The starting design is a 123-residue nanobody that sits against a largely helical surface of its target, the Mu-like prophage FluMu protein gp41.

Target sequence: MKLNKPITKNGVEIAELNFDFNKITGNQIIAAEKEARLLGDTTPDSCYSKTFQAIIAARAANESVIVDDILNLSGADFIQATTVAANFLFGWALPGAHQENS

Starting nanobody: ELQLVESGGGLVQAGGSLTVSCAASGFTFSNLNFGWSRQAPGKERELVAMIRLDHVKKYADTVEGRFTISRDNAKNTLYLQMNSLKPEDTAMYYCIARRFYFEGGRYKKYEYWGQGTQVTVSG

Numbering runs sequentially along each chain and follows no antibody scheme. The binder's CDR3 lays Phe100, Phe102 and Tyr107 across the target's helices, CDR2 meets target Phe21 and Phe88, and CDR1 lies by target Val84, Asn87 and Gly91. Trp92, in a target loop, is surrounded by binder Asn33, Leu47, Met50, Ile96, Arg98 and Phe100.

All structures and outcomes here are computed predictions, untested by experiment. Each trial makes a mutation in the parent, meaning the best binder so far, and is judged against it.

Introduced into the parent, Tyr107Phe produces a large loss in predicted binding. The binder's tyrosine rests against target Tyr48, Thr83, Ala86 and Phe90 and hydrogen-bonds to Lys50 and Gln53. Phenylalanine lacks only the hydroxyl, yet the variant cannot be placed reliably on the target, which suggests that those polar contacts matter a great deal.

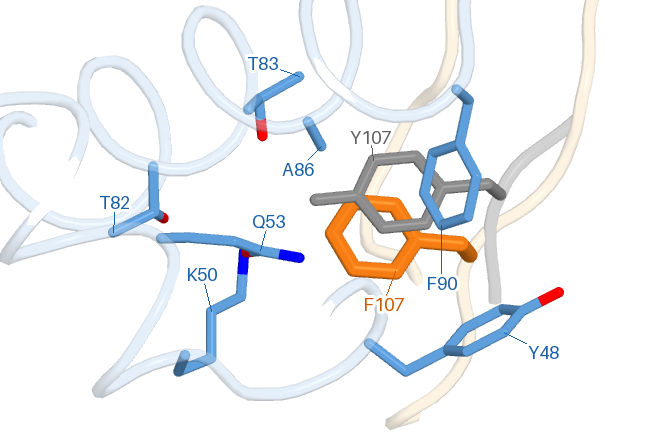
Tyr107Phe, with the old side chain in gray, the new one in orange, and target residues including Tyr48, Lys50 and Gln53 in blue. In every panel, a dashed line is a polar contact in that particular model; some don't hold up in repeat predictions, and the text doesn't count them.

The predicted effect of Arg52Asn on binding, judged against the parent, is a reduction. Arg52, in CDR2, hydrogen-bonds to the backbone of target Phe88. Asparagine can also donate a hydrogen bond but is probably too short to reach, although the variant's pose is too uncertain to confirm that.

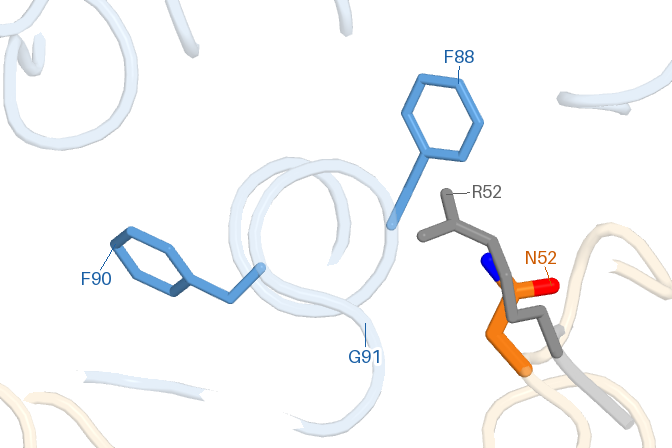
Arg52Asn, shown with target Phe88, Phe90 and Gly91.

With Arg98Gln, modeled affinity is greatly diminished versus the parent. This CDR3 arginine both lies against target Trp92 and hydrogen-bonds to its backbone. No dependable complex emerges with glutamine, whose shorter, neutral side chain may do neither job well.

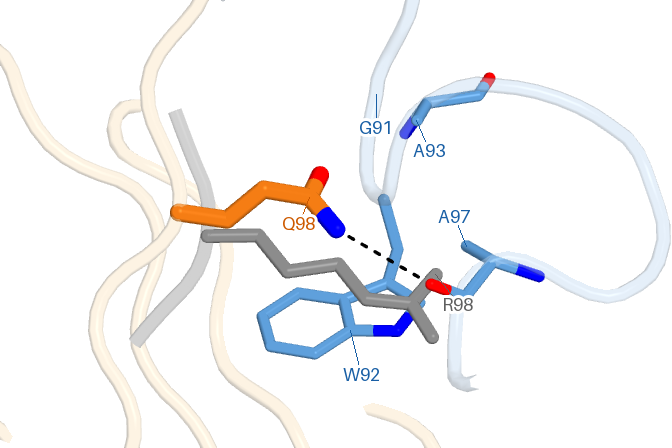
Arg98Gln beside target Gly91, Trp92, Ala93 and Ala97.

The short version for Tyr107Glu is that binding is likely much worse. Glutamate could in principle pair with target Lys50, but it gives up the ring that lies against target Tyr48 and Phe90, and the binder finds no convincing position. A polar group alone appears to be insufficient.

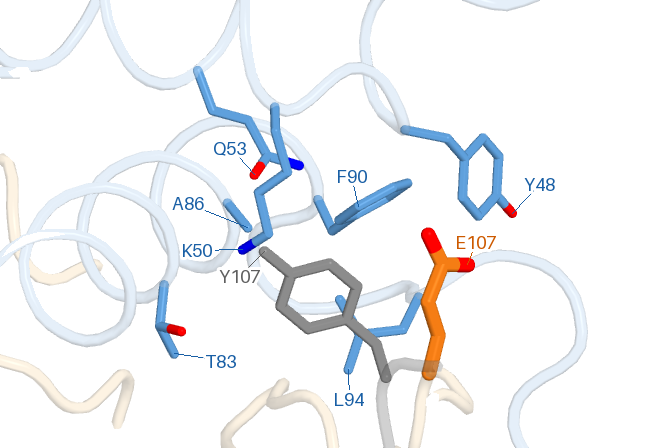
Tyr107Glu among target residues including Tyr48, Lys50, Gln53 and Phe90.

The next mutation modeled is Arg98Leu, and it appears to impair binding. Leucine still touches target Trp92, but the backbone hydrogen bond goes, as does binder Phe100's contact with that tryptophan. The loss is milder than with glutamine, perhaps because leucine preserves some of arginine's nonpolar packing.

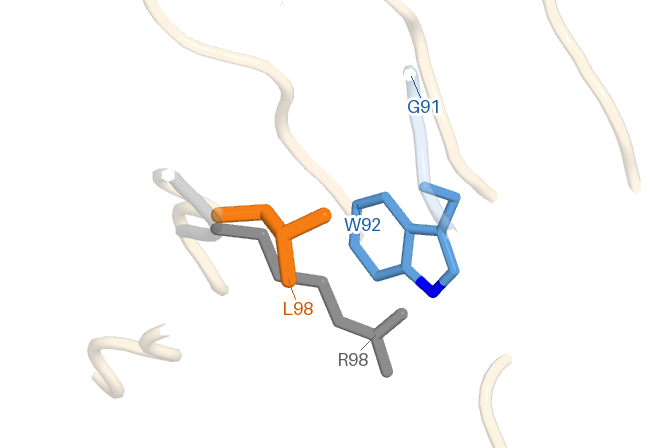
Arg98Leu next to target Gly91 and Trp92.

Against the parent, Tyr107His likely loses on binding by a wide margin. Histidine offers both a ring and hydrogen-bonding atoms, yet yields no trustworthy pose. Presumably the smaller ring cannot fill tyrosine's place while also reaching target Lys50 and Gln53.

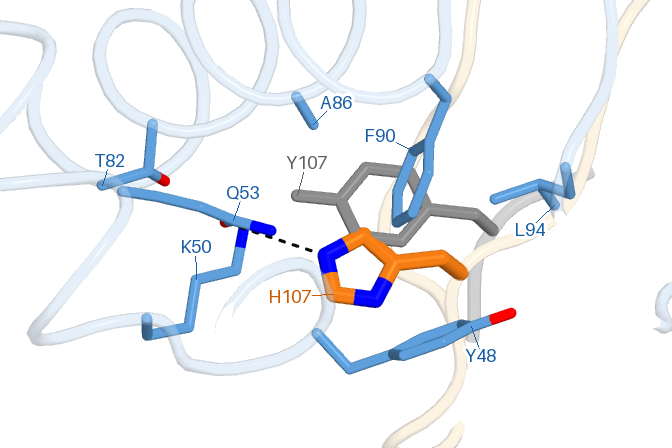
Tyr107His, with target Tyr48, Lys50, Gln53 and Phe90 among the residues drawn.

Placed in the parent, Met50Asp produces a steep drop in computed binding. The CDR2 methionine lies against target Trp92, and with aspartate the binder's placement becomes uncertain. A short carboxylate is costly to remove from water and is probably a poor neighbor for an indole ring.

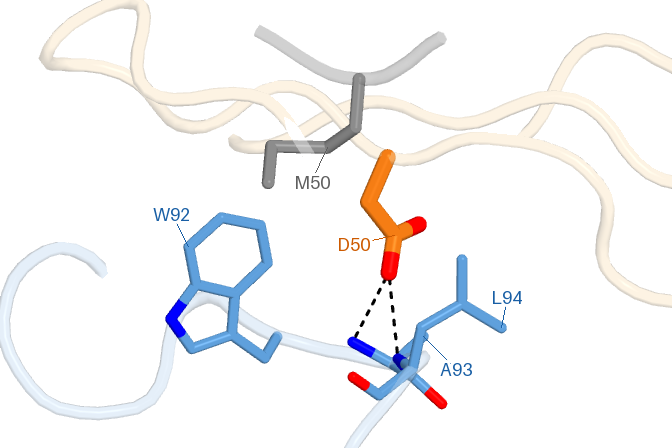
Met50Asp alongside target Trp92, Ala93 and Leu94.

The expected effect of Tyr107Leu on binding is a large reduction from the parent. Leucine is hydrophobic, but has neither tyrosine's flat face nor any way to hydrogen-bond to target Lys50 and Gln53. Losing both plausibly explains why no clear binding mode remains.

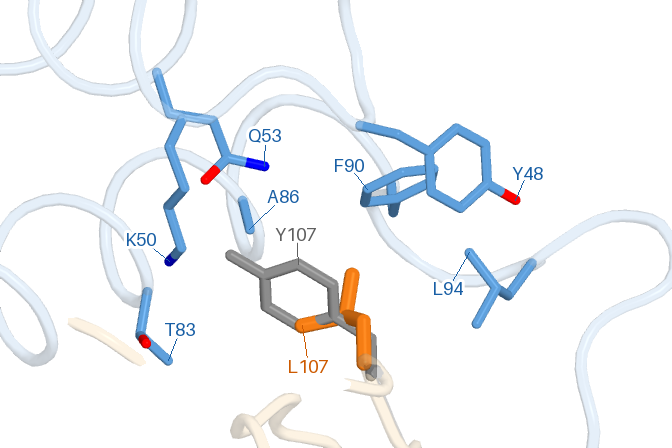
Tyr107Leu amid target residues including Tyr48, Thr83, Ala86 and Phe90.

For Leu53Trp, predicted affinity falls far below the parent's. Leu53 of CDR2 nestles against target Phe21, Asn87 and Phe88. Tryptophan might seem to suit such aromatic company, but the complex is no longer well defined, possibly because there is too little room for it.

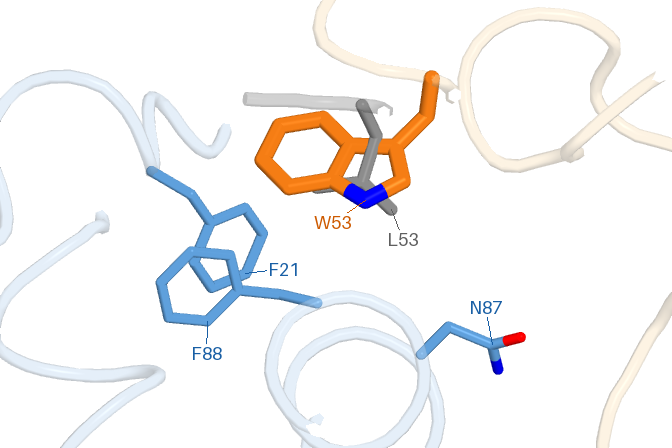
Leu53Trp with target Phe21, Asn87 and Phe88.

In brief, Arg52Pro likely means much worse binding. Proline cannot replace arginine's hydrogen bond to the backbone of target Phe88, and the variant has no reliable pose. Its ring may also distort CDR2, which would account for a heavier penalty than asparagine's.

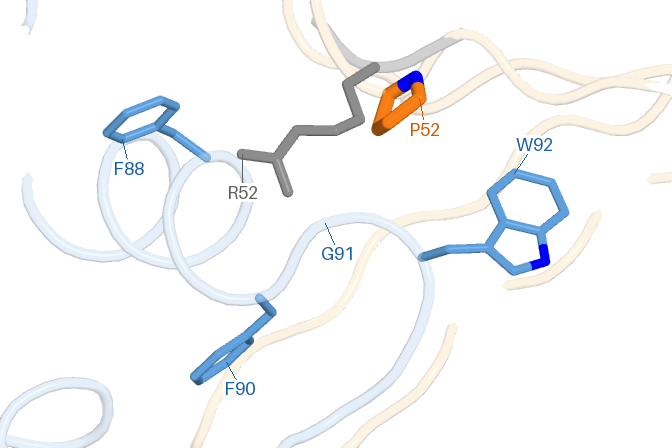
Arg52Pro, laid onto the parent's pose, with target Phe88, Phe90, Gly91 and Trp92.

Modeled next is Asn31Trp, which appears to enhance binding. The CDR1 asparagine packs only against target Val84, whereas tryptophan keeps that contact and extends to target Met1 and Gln80. The broad indole probably helps by covering more surface. Elsewhere, binder Lys109 gains a salt bridge to target Glu100. This variant becomes the parent.

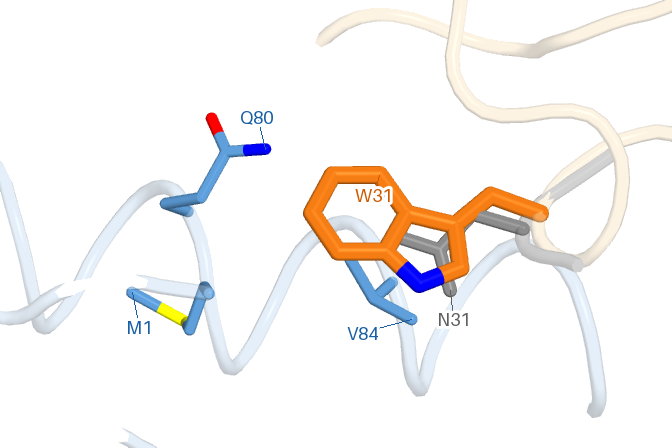
Asn31Trp beside target Met1, Gln80 and Val84.

Compared with this new parent, Leu53Gly likely loses heavily on binding. Glycine removes the side chain that meets target Phe21, Asn87 and Phe88, leaving the binder without a settled position. Since tryptophan also fares badly, the site seems to call for a hydrophobic group of intermediate size.

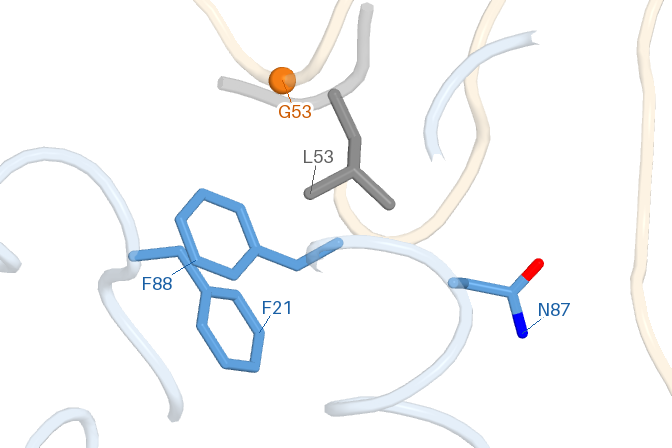
Leu53Gly, shown with target Phe21, Asn87 and Phe88.

Introduced into the parent, Trp31Gly produces a loss in predicted binding. Glycine only grazes target Val84 and Asn87. The contacts with target Met1 and Gln80 disappear, along with the salt bridge from binder Lys109 to target Glu100, supporting the idea that a large side chain is useful here.

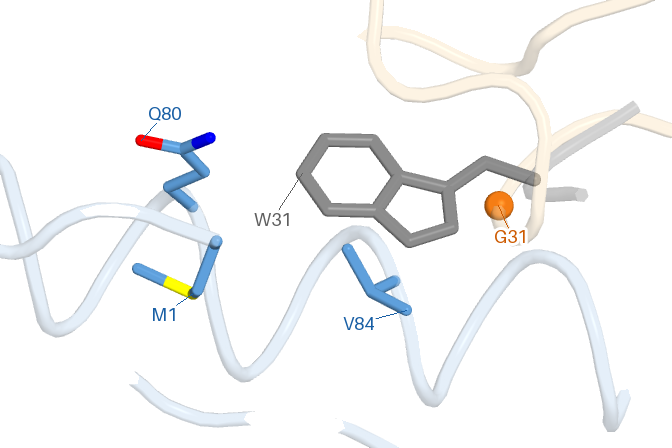
Trp31Gly near target Met1, Gln80 and Val84.

The computed effect of Asn33Phe, judged against the parent, is a severe reduction in binding. In the parent, this CDR1 asparagine hydrogen-bonds to the backbone of target Gly91 and sits against Gly91 and Trp92. Phenylalanine cannot make that bond and may crowd the loop, though no firm pose is available to separate those explanations.

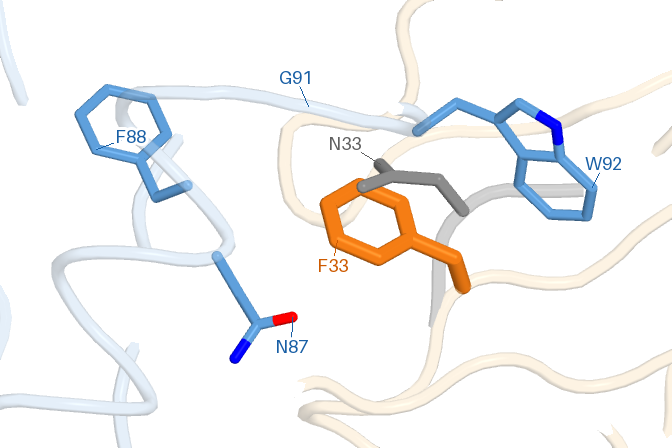
Asn33Phe with target Asn87, Phe88, Gly91 and Trp92.

With Tyr107Met, expected affinity is sharply diminished versus the parent. Methionine is flexible and can adapt to nonpolar surfaces, but here gives no credible arrangement of the two proteins. Like the other replacements, it presumably fails to combine tyrosine's packing with hydrogen bonds to target Lys50 and Gln53.

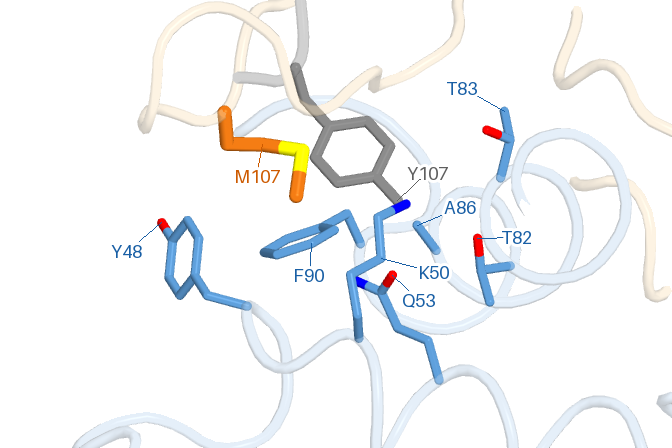
Tyr107Met among target residues including Tyr48, Lys50, Gln53 and Thr83.

The short version for Met50Arg is likely better binding. Arginine lies against target Trp92 just as methionine does, so the contacts alone do not explain the gain. A cation–π interaction with the indole is one possibility, consistent with the poor showing of aspartate. Arg50 is carried forward with Trp31.

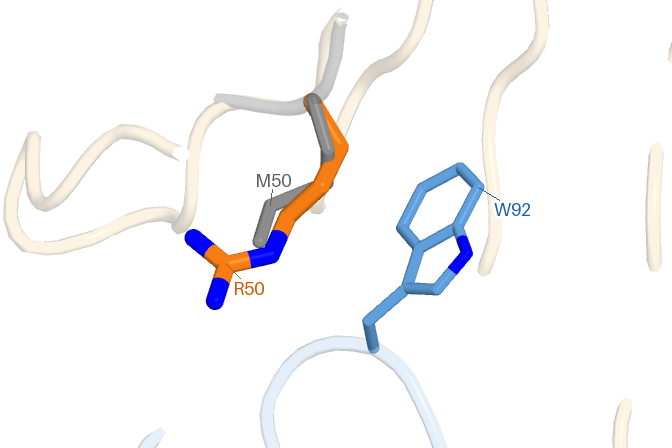
Met50Arg next to target Trp92.

When Phe34Met is modeled, it appears to leave binding essentially unaffected. Either side chain at this CDR1 position makes only glancing contact with target Trp92, so there is probably little at the interface to gain or lose. The parent keeps Phe34.

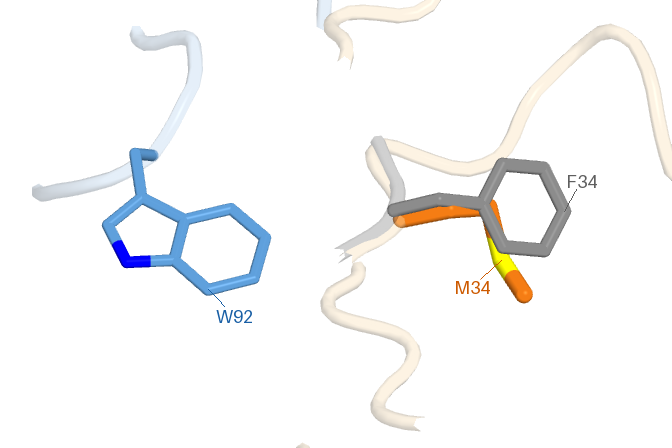
Phe34Met, shown with target Trp92.

Against the parent, Tyr101Asp likely wins on binding. Both residues merely brush target Thr83, and the contacts offer no explanation. An effect on CDR3 conformation or on longer-range electrostatics is conceivable, but speculative. The mutation is kept.

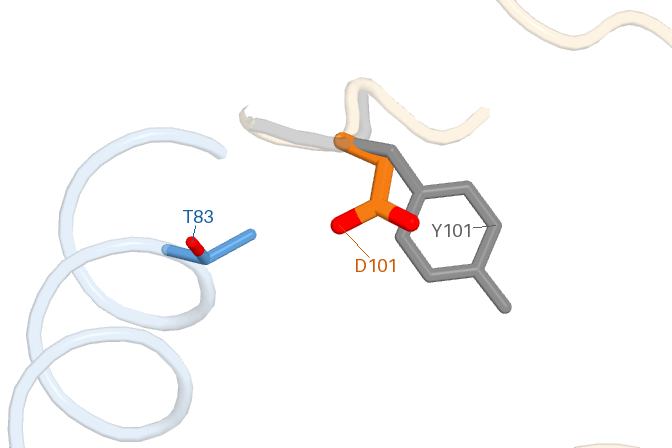
Tyr101Asp beside target Thr83.

The best design overall is Asn31Trp/Met50Arg/Tyr101Asp, which is predicted to bind far better than the start and has a confidently modeled interface.

Final sequence: ELQLVESGGGLVQAGGSLTVSCAASGFTFSWLNFGWSRQAPGKERELVARIRLDHVKKYADTVEGRFTISRDNAKNTLYLQMNSLKPEDTAMYYCIARRFDFEGGRYKKYEYWGQGTQVTVSG

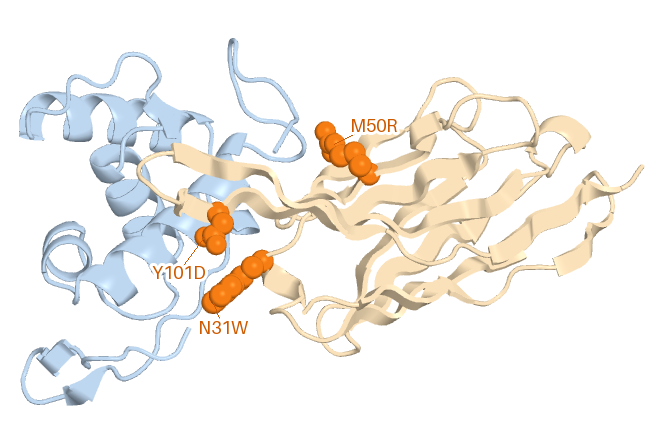
The whole final complex, with the target in pale blue, the binder in pale orange, and the Asn31Trp/Met50Arg/Tyr101Asp side chains as orange spheres.

The predictions favor a binder that covers the target's helices and encloses its Trp92. On the helices, they favor tyrosine at binder position 107, with a ring for packing and a hydroxyl for target Lys50 and Gln53; phenylalanine, histidine, leucine, methionine and glutamate all fall far short. They also prefer a large aromatic at binder position 31, spanning target Met1, Gln80 and Val84, a leucine-sized group at 53 against target Phe21 and Phe88, and arginine at 52 to reach the target backbone.

Around target Trp92, the preference is for arginine at binder positions 50 and 98 and a small, hydrogen-bonding asparagine at 33. At the binder's margins, aspartate is favored over tyrosine at 101, while 34 accepts phenylalanine or methionine. Binder Leu47, Asp54, Ile96, Phe100 and Phe102 also line the interface, but no trial tests them. The changes to avoid in the binder, by these predictions, are aspartate at 50, excess bulk at 33 or 53, glycine at 31 or 53, and replacements that give up the hydrogen bonds made from 33, 52, 98 and 107.